# Fitting a nanobody to a ParA family protein, one substitution at a time

The target is a ParA family protein from Picosynechococcus sp., shown here as a stretch that may be only one domain. ParA proteins are ATPases best known for helping to segregate bacterial DNA.

Target sequence: KGGVGKSTTVANLGAALATQKRKVLVIDLDAKRTLSFSLATEGKQPTVIDWLDGSDQTLETSLHNLQAIAGSFEILNYPMTEVLMAKSLKGLMGYDVILFDCP

The binder is a nanobody, a single antibody domain that usually grips its target through three loops, the CDRs.

Starting nanobody: QVQLVESGGGLVQPGGSLRLSCAASGFTLSSKSVAWFRQAPGKEREGVSWLLPPIGLMTYVDSVKDRFTISRHNANNTVYLQMNMLKPEDTAIYYCAATDGNYITTKEELYDYWGQGTQVTVSS

Modelled complex:
């Protein structure tokens, strides 16, 4: 419930920014994948795990200028220290705003 | 009442180091997304480094990666930018900015709190 409210807010902010012609990436870091259900990206690839492993691919959503990286339950087992070391640059390329749905 | 204050700027030779501080008063910085921006003479202000607190993500523009390190020290409500191997092109006024949002952005209007800036000059 709380995660649903948070994820709905992230989805709504992402959509609002995208309709203002900003290029937006939303990244679902929550093992419950509530953001991914909200954006209809649940079950699709690339997931956040693929992204952490080096993938540059993103998912289109139904909204112009809004792209996504889908959540994964496997994030619970991923060593987050590697996330901190690996992703310092690629998250900024090509997007005006990168939103994170965190636990 | 509510303020961010940068300090630690100054004049330094190429190859030198400085540590900038961004101290918050009137509010807690530990839960906020923080960014450092800089504005070189005659240029637009640009983002340099970002800290996203929920997962501890720290990221940088390519031109400063491996030379600059952002960090947060919650006990003194301060974020730091350690700047090593400074170059003349790093000369700028450095600003810290903060927001409650869980996002990284180059868009200044999406940050709610701003400091006054601290001058960094890299010159022989």
């Amino acid at each position: 419930k709380g995660g649903v409210g948070k994820s709905t807010t992230v989805a709504n902010l992402g959509a609002a920014l995208a309709t203002q012609k900003r290029k937006v990436l939303v990244i679902d870091l929550d093992a419950k994948r509530t953001l991914s259900f909200s954006l209809a990206t649940e079950g699709k690839q690339p997931t956040v795990i693929d992204w952490l492993d080096g993938s540059d691919q993103t998912l289109e959503t139904s909204l112009h200028n809004l792209q996504a990286i889908a959540g994964s339950f496997e994030i619970l087992n991923y060593p987050m220290t590697e996330v901190l070391m690996a992703k310092s640059l690629k998250g900024l390329m090509g997007y005006d705003v990168i939103l994170f749905d965190c636990p | 009442q509510v303020q961010l204050v940068e300090s630690g700027g100054g004049l330094v030779q190429p190859g030198g180091s400085l540590r900038l501080s961004c101290a918050a008063s009137g509010f807690t910085l530990s839960s906020k997304s923080v960014a450092w921006f800089r504005q070189a003479p005659g240029k637009e202000r640009e983002g340099v480094s970002w800290l996203l607190p929920p997962i501890g993500l720290m990221t940088y523009v390519d031109s400063v990666k491996d030379r600059f390190t952002i960090s947060r020290h919650n006990a003194n409500n301060t974020v730091y930018l350690q700047m090593n191997m400074l170059k003349p092109e790093d000369t700028a006024i450095y600003y810290c900015a903060a927001t409650d949002g869980n996002y990284i952005t180059t868009k200044e209007e999406l940050y709610d709190y701003w400091g006054q800036g601290t001058q960094v000059t890299v010159s022989s």

Residues are numbered sequentially along each chain, not by an antibody scheme.

The starting design sits on a largely greasy patch of the target. From CDR2, Trp50 rests on the target's Leu92, Leu52 and Leu57 on its Phe100, Pro54 on its Cys102 and Ile55 on its Leu29. In CDR3, Asn102 and Ile104 pair backbone to backbone with the target's Phe100 and Ile98, while Tyr103 covers Leu13, Val97 and Leu99. Charges frame the patch: the binder's Lys107 forms a salt bridge with the target's Asp96, and Glu109 does so with Arg22. Leu110 touches the target's Leu17.

Structures and outcomes here are computed, not measured: models of each interface were generated, then scored to predict the effect on binding. Each round changes the template, meaning the best design so far, and only a superior score replaces it.

## 1. Met58→Ile

Met58, in CDR2, lies at the edge of the interface, only brushing the target's Leu84. Does a branched side chain of similar greasiness change anything here?

Prediction: the variant is neither superior nor inferior by the score, and the template stays. Ile58 makes light contact with the target's Leu84 and Met85. One apolar side chain has replaced another where little contact was at stake, which probably explains the tie.

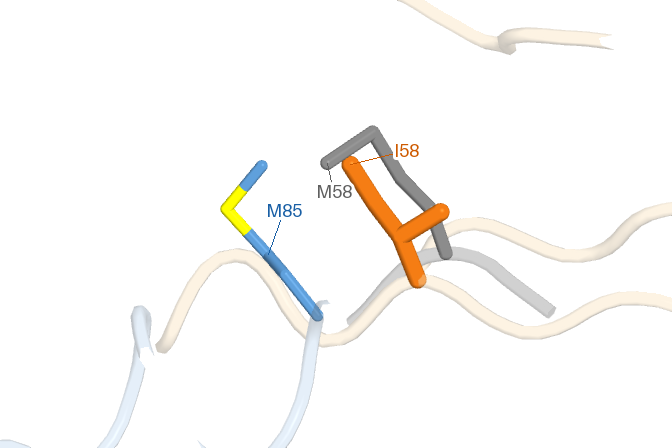
Close-up of Met58→Ile, with the old side chain in gray, the new one in orange and the target's Met85 in blue. The close-ups each come from a single predicted structure, whose polar contacts are dashed; the discussion ignores those that don't recur across predictions.

## 2. Ile55→Leu with Ile104→Thr

In CDR2, Ile55 touches the target's Leu29. In CDR3, Ile104 packs against Leu92 and Phe100 and pairs through its backbone with Ile98. What happens when the first changes shape and the second becomes smaller and more polar?

Prediction: the pair is far inferior by the score, so the template stays. Neither new residue has a trustworthy modelled placement. Threonine offers less greasy surface to the target's Leu92 and Phe100, a plausible cause, but this round cannot separate the two substitutions.

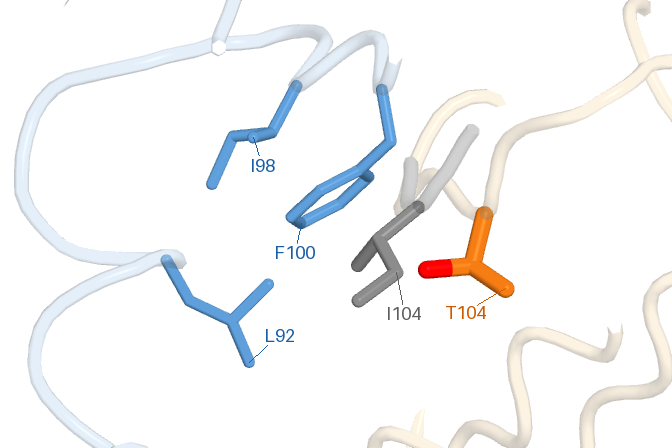
Close-up of Ile104→Thr, laid onto the earlier design's pose, near the target's Leu92, Ile98 and Phe100.

## 3. Tyr103→Val

Tyr103, in CDR3, spreads over the target's Leu13, Val97 and Leu99. Can a much smaller side chain serve in its place?

Prediction: yes, the variant is superior by the score and becomes the template. Val103 keeps only the contact with the target's Leu99. Nearby, Asn102 now also packs on Phe100, while Pro54 and Ile55 lose their contacts with Cys102 and Leu29. Contact counting would not foretell this gain; perhaps a compact side chain simply fits better here.

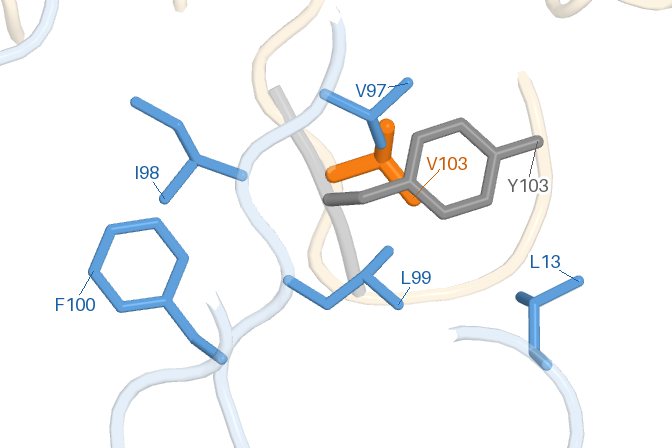
Close-up of Tyr103→Val beside the target's Leu13, Val97, Ile98, Leu99 and Phe100.

## 4. Leu52→Met with Val103→Phe

Leu52 packs on the target's Phe100, and the new Val103 on Leu99. Would a more flexible side chain at the first position and an aromatic ring at the second improve the fit?

Prediction: the double variant is inferior by the score, and the template stays. Both new residues keep their predecessors' contacts, and Pro54 and Ile55 regain theirs with the target's Cys102 and Leu29. Elsewhere, Thr59 loses a hydrogen bond to the backbone of Lys87, Asn102 its packing on Phe100 and Ile104 its packing on Leu89. Phenylalanine's bulk may be to blame, though the two changes came together.

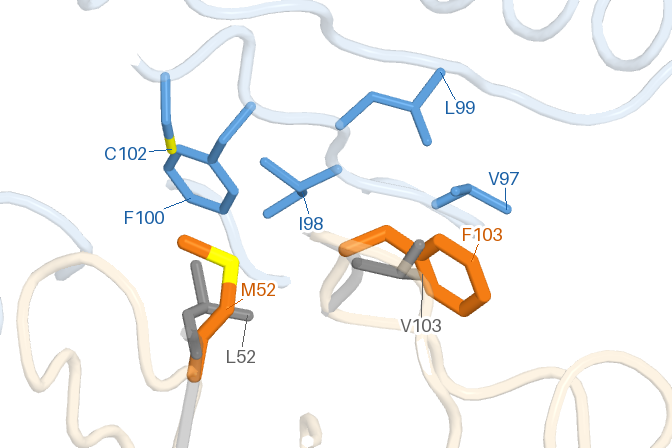
Close-up of Val103→Phe and Leu52→Met near the target's Val97, Ile98, Leu99, Phe100 and Cys102.

## 5. Leu57→Met

Leu57, in CDR2, packs on the target's Phe100. Does a longer, unbranched side chain find more to hold?

Prediction: it does, but without profit: the variant is level with the template by the score, and the template stays. Met57 touches the target's Leu84 as well as Phe100. Both side chains are apolar and similar in size, so a near tie is unsurprising.

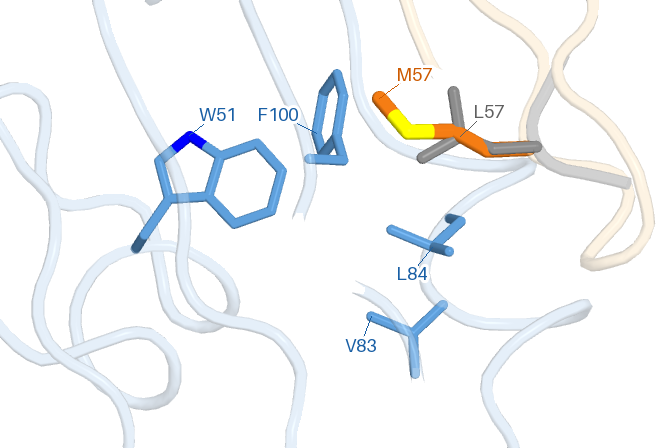
Close-up of Leu57→Met near the target's Trp51, Val83, Leu84 and Phe100.

## 6. Asn102→Glu with Thr106→Ile

Asn102, in CDR3, pairs through its backbone with the target's Phe100 and also packs on it. Thr106 sits lightly beside Asp96. What do a negative charge at the first position and a greasy side chain at the second do?

Prediction: the pair is far inferior by the score, and the template stays. The model places neither new residue reliably. Glutamate's charge seems a poor match for the target's Phe100, but Ile106 could also contribute.

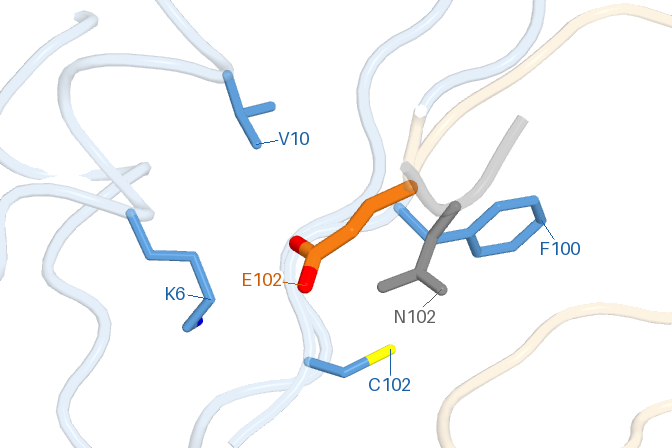
Close-up of Asn102→Glu, laid onto the earlier design's pose, near the target's Lys6, Val10, Phe100 and Cys102.

## 7. Ile55→Val

In the current template, Ile55 packs on the target's Cys102. Does trimming one carbon from it matter?

Prediction: hardly, since the variant is on a par with the template by the score, and the template stays. Val55 still reaches the target's Cys102, although Thr59 loses its hydrogen bond to the backbone of Lys87. The small change in size, with the apolar character kept, fits this result.

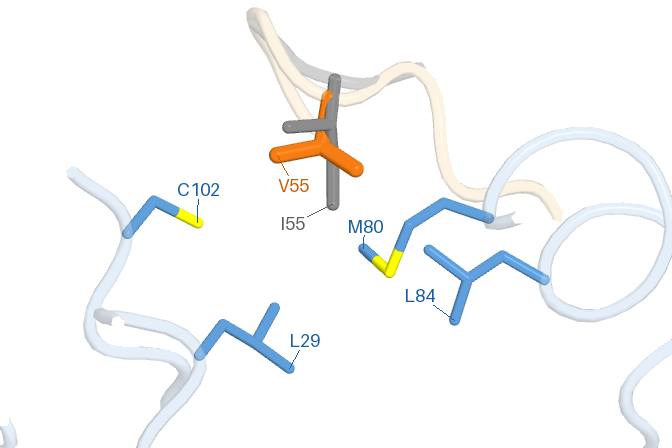
Close-up of Ile55→Val near the target's Leu29, Met80, Leu84 and Cys102.

## 8. Val103→Phe

This substitution appeared in round 4 beside another; now it stands alone. Val103 packs on the target's Leu99. Is the ring acceptable when Leu52 is left untouched?

Prediction: no, the variant is inferior by the score, and the template stays. Phe103 actually gains contact, touching the target's Val97 as well as Leu99. As with the original tyrosine, the larger aromatic side chain ranks below valine, so bulk is a reasonable suspect.

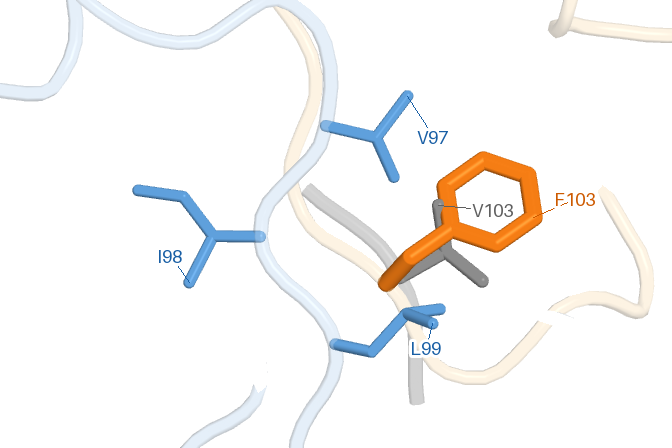
Close-up of Val103→Phe near the target's Val97, Ile98 and Leu99.

## 9. Ile55→Val with Asn102→Glu

Ile55 packs on the target's Cys102, and Asn102 both pairs with and packs on Phe100. How does the glutamate fare when it comes with the valine from round 7?

Prediction: the pair is far inferior by the score, and the template stays. No dependable placement emerges for either residue. Since Ile55→Val alone was level, suspicion falls on the charged Glu102 beside the target's Phe100, though the two could also interact.

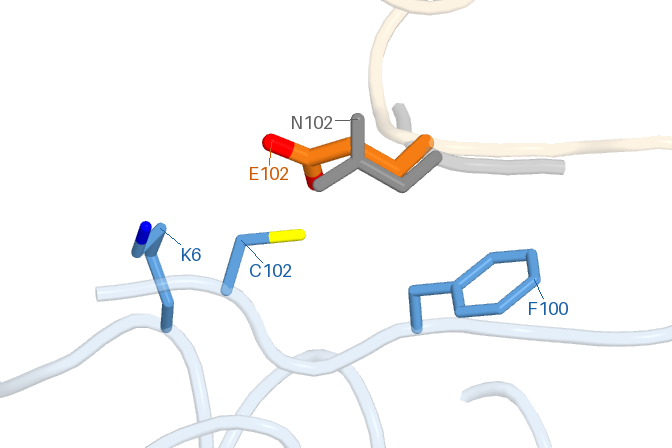
Close-up of Asn102→Glu near the target's Lys6, Phe100 and Cys102.

## 10. Asn102→Val with Leu110→Tyr

Asn102 keeps its two contacts with the target's Phe100, while Leu110, near the end of CDR3, packs on Val97. Would an uncharged, greasy residue suit position 102, with a tyrosine at 110?

Prediction: this pair is inferior by the score, though not by the widest of margins, and the template stays. With no reliable placement for either new residue, the contacts cannot say which substitution hurts.

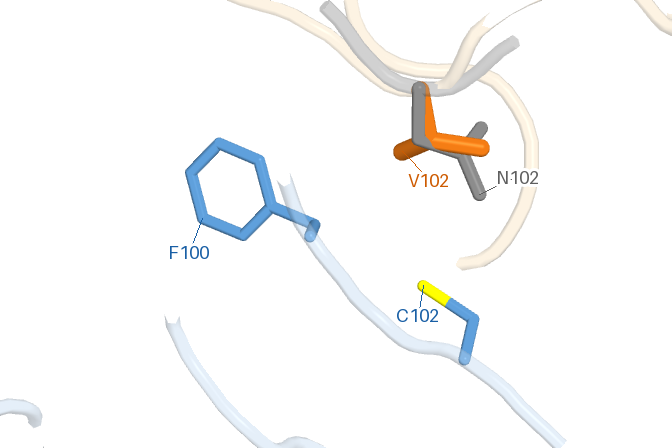
Close-up of Asn102→Val near the target's Phe100 and Cys102.

## 11. Trp50→Val

Trp50, in CDR2, lays its large ring system on the target's Leu89. Can a small apolar side chain stand in for it?

Prediction: the variant is far inferior by the score, and the template stays. Val50 has no confident modelled position. Valine is greasy too, so the likely loss is tryptophan's broad surface.

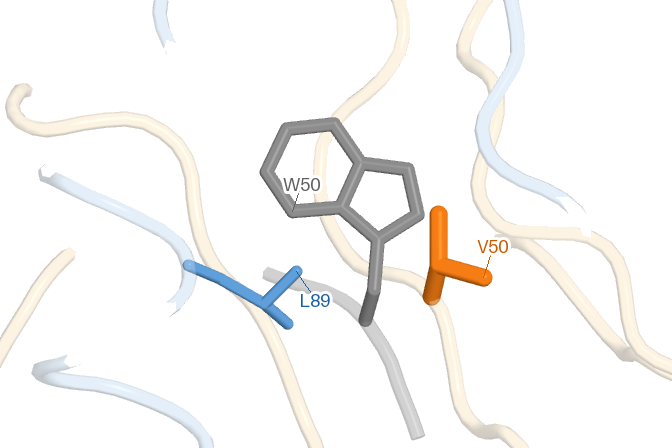
Close-up of Trp50→Val near the target's Leu89.

## 12. Asn102→Glu

Here the glutamate is tested by itself. Asn102 still pairs through its backbone with the target's Phe100 and packs on it. Was glutamate's company responsible for the earlier results?

Prediction: apparently not, because the single substitution is far inferior by the score, and the template stays. Glu102 cannot be placed with confidence. A full negative charge beside the aromatic Phe100 of the target remains the simplest explanation.

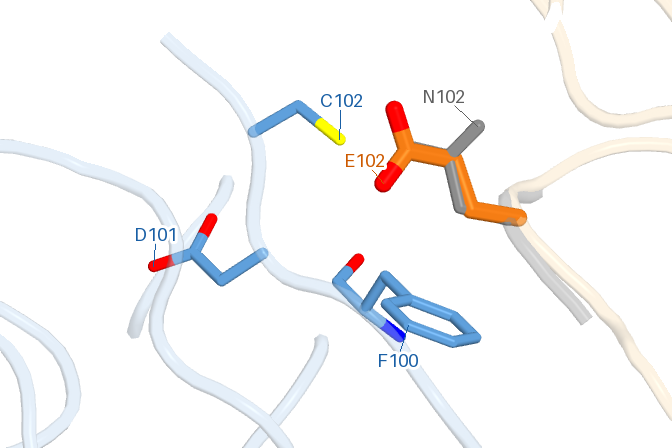
Close-up of Asn102→Glu, laid onto the earlier design's pose, near the target's Phe100, Asp101 and Cys102.

## 13. Asn102→Glu with Ile104→Ala

Ile104 packs on the target's Leu89 and Phe100 and pairs through its backbone with Ile98; Asn102 holds Phe100 as before. Does shrinking residue 104 make room for the glutamate?

Prediction: there is no sign of it. The pair is far inferior by the score, and the template stays. Neither residue is placed reliably. Glu102 alone already fares this badly, so the alanine's own effect stays hidden.

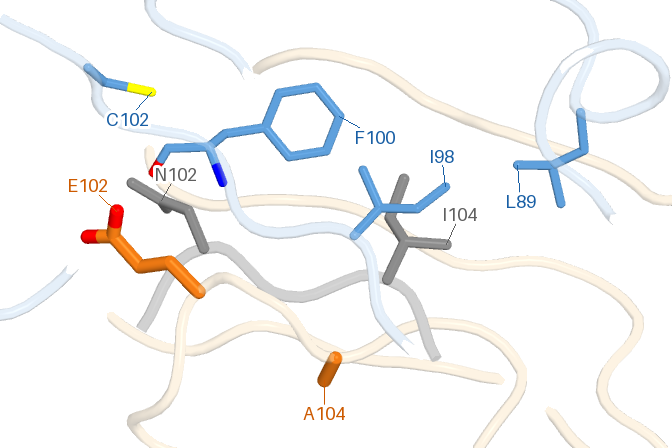
Close-up of Asn102→Glu and Ile104→Ala, laid onto the earlier design's pose, near the target's Leu89, Ile98, Phe100 and Cys102.

## 14. Thr106→Lys with Glu109→Asp

Thr106 makes only slight contact with the target's Asp96, while Glu109 forms a salt bridge with Arg22. What do a long, positively charged side chain and a shorter acid bring?

Prediction: the pair is superior by the score and becomes the template. Lys106 forms a side-chain hydrogen bond to the backbone of the target's Met93, and Asp109 keeps the salt bridge with Arg22. Trp50 also gains contact with Met93, and Leu57 with Leu84. Lysine's reach and polarity may help, but the credit is shared until the two are separated.

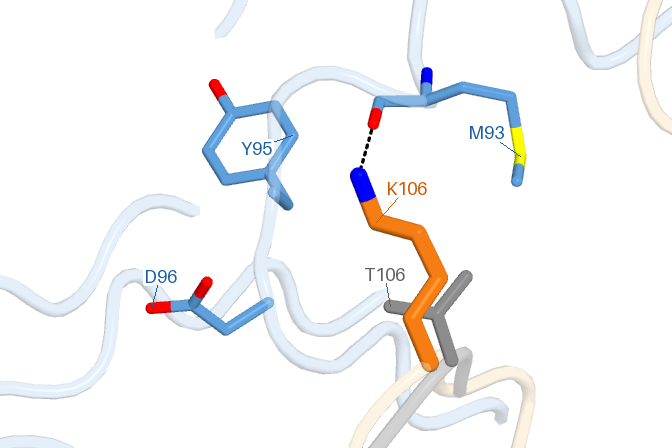
Close-up of Thr106→Lys near the target's Met93, Tyr95 and Asp96.

## 15. Leu57→Ile with Met58→Ile

Leu57 now packs on the target's Leu84, Leu89 and Phe100, and Met58 on Met85. Do two neighboring branched side chains suit this stretch of CDR2?

Prediction: the pair is superior by the score and becomes the template. Ile57 packs on the target's Met85 and Phe100, while Ile58 only skims Glu82 and Ala86. Ile104 gains Met93, but Ile55 loses Leu84 and Asp62 its packing on Lys90. This mixed ledger does not explain the gain, nor show how the two substitutions share it.

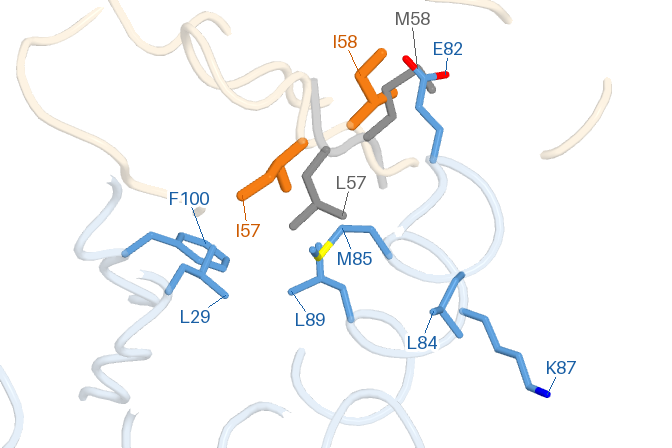
Close-up of Leu57→Ile and Met58→Ile near the target's Leu29, Glu82, Leu84, Met85, Lys87, Leu89 and Phe100.

## 16. Ile58→Leu with Leu110→Arg

Ile58 lightly meets the target's Glu82 and Ala86, and Leu110 packs on Leu17 and Val97. Will the interface accept a reshaped side chain at the first position and a positive charge at the second?

Prediction: the pair is far inferior by the score, and the template stays. Both new residues lack a believable placement. Arginine's charge is ill suited to the target's apolar Leu17 and Val97, though Leu58 is not cleared.

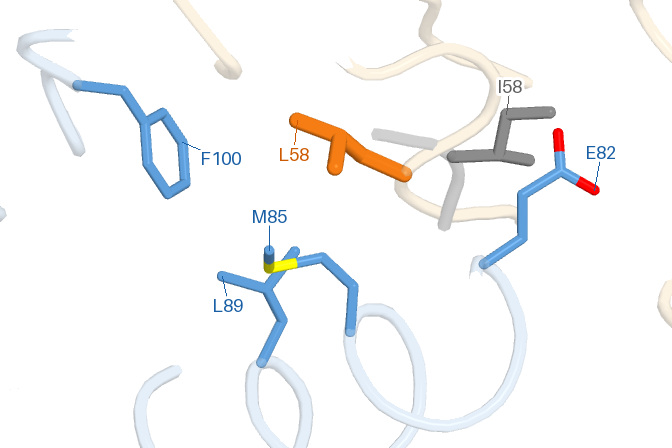
Close-up of Ile58→Leu near the target's Glu82, Met85, Leu89 and Phe100.

## 17. Lys106→Val

Lys106 holds the backbone of the target's Met93 through its side chain. Can a short, greasy residue replace it?

Prediction: the variant is far inferior by the score, and the template stays. The modelled pose shifts: Val106 lies loosely by the target's Leu92 and Asp96, Trp50 loses Met93, and Leu52 and Ile57 lose Phe100. Ile55 gains Leu84 and Ile104 packs on Ile98, without making up the difference. Valine's side chain cannot form the lysine's hydrogen bond, a likely part of the loss.

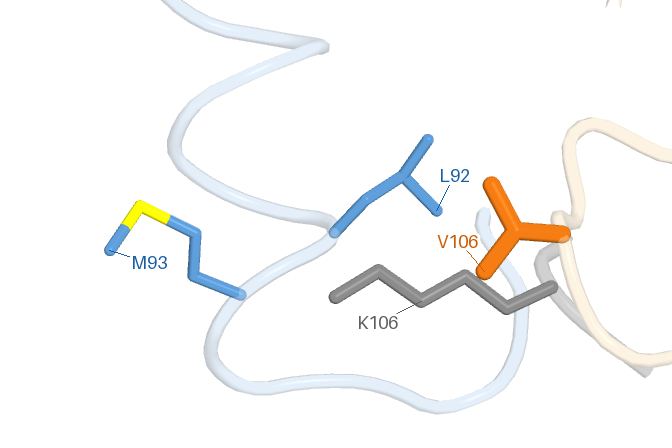
Close-up of Lys106→Val near the target's Leu92 and Met93.

## The best design

The overall best is the template from round 15. It carries Leu57→Ile, Met58→Ile, Tyr103→Val, Thr106→Lys and Glu109→Asp, and is far superior to the starting design by the score. Its interface is modelled with moderate confidence, and whether it truly binds is unknown.

Final nanobody: QVQLVESGGGLVQPGGSLRLSCAASGFTLSSKSVAWFRQAPGKEREGVSWLLPPIGIITYVDSVKDRFTISRHNANNTVYLQMNMLKPEDTAIYYCAATDGNVITKKEDLYDYWGQGTQVTVSS

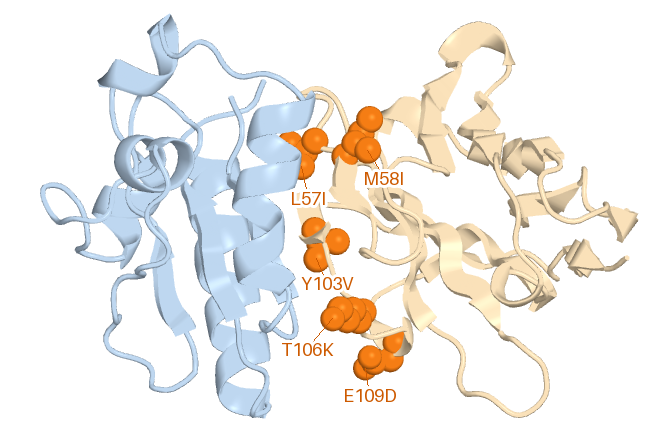
The whole final complex, with the target in pale blue, the binder in pale orange and the side chains that differ from the start as orange spheres.

## What this target wants from a binder

The predictions favor a greasy center with polar and charged contacts around it. At binder position 50, they favor tryptophan's broad surface, here resting on the target's Met93, over valine. Position 102 is best left as asparagine: glutamate fails even alone, while valine was tried only alongside another change. Position 103 favors compact valine over tyrosine or phenylalanine, even when the rings touch more of the target.

Ile104 meets the target's Leu89, Met93 and Phe100, so a large apolar side chain looks sensible, though its replacements never appeared alone. The same caution covers Leu110, beside Leu17 and Val97, where tyrosine and arginine each arrived with a partner.

CDR2 is more forgiving. Position 55 tolerates isoleucine or valine, and position 57 leucine or methionine; isoleucine at 57 and 58 is favored as a pair. At 106, lysine is favored over valine, in keeping with its bond to the backbone of Met93. At the rim, an acid at 109 can face the target's Arg22, and Lys107 its Asp96. Above all, the predictions advise against putting a negative charge at 102, against the target's Phe100, or giving up the broad surface of Trp50.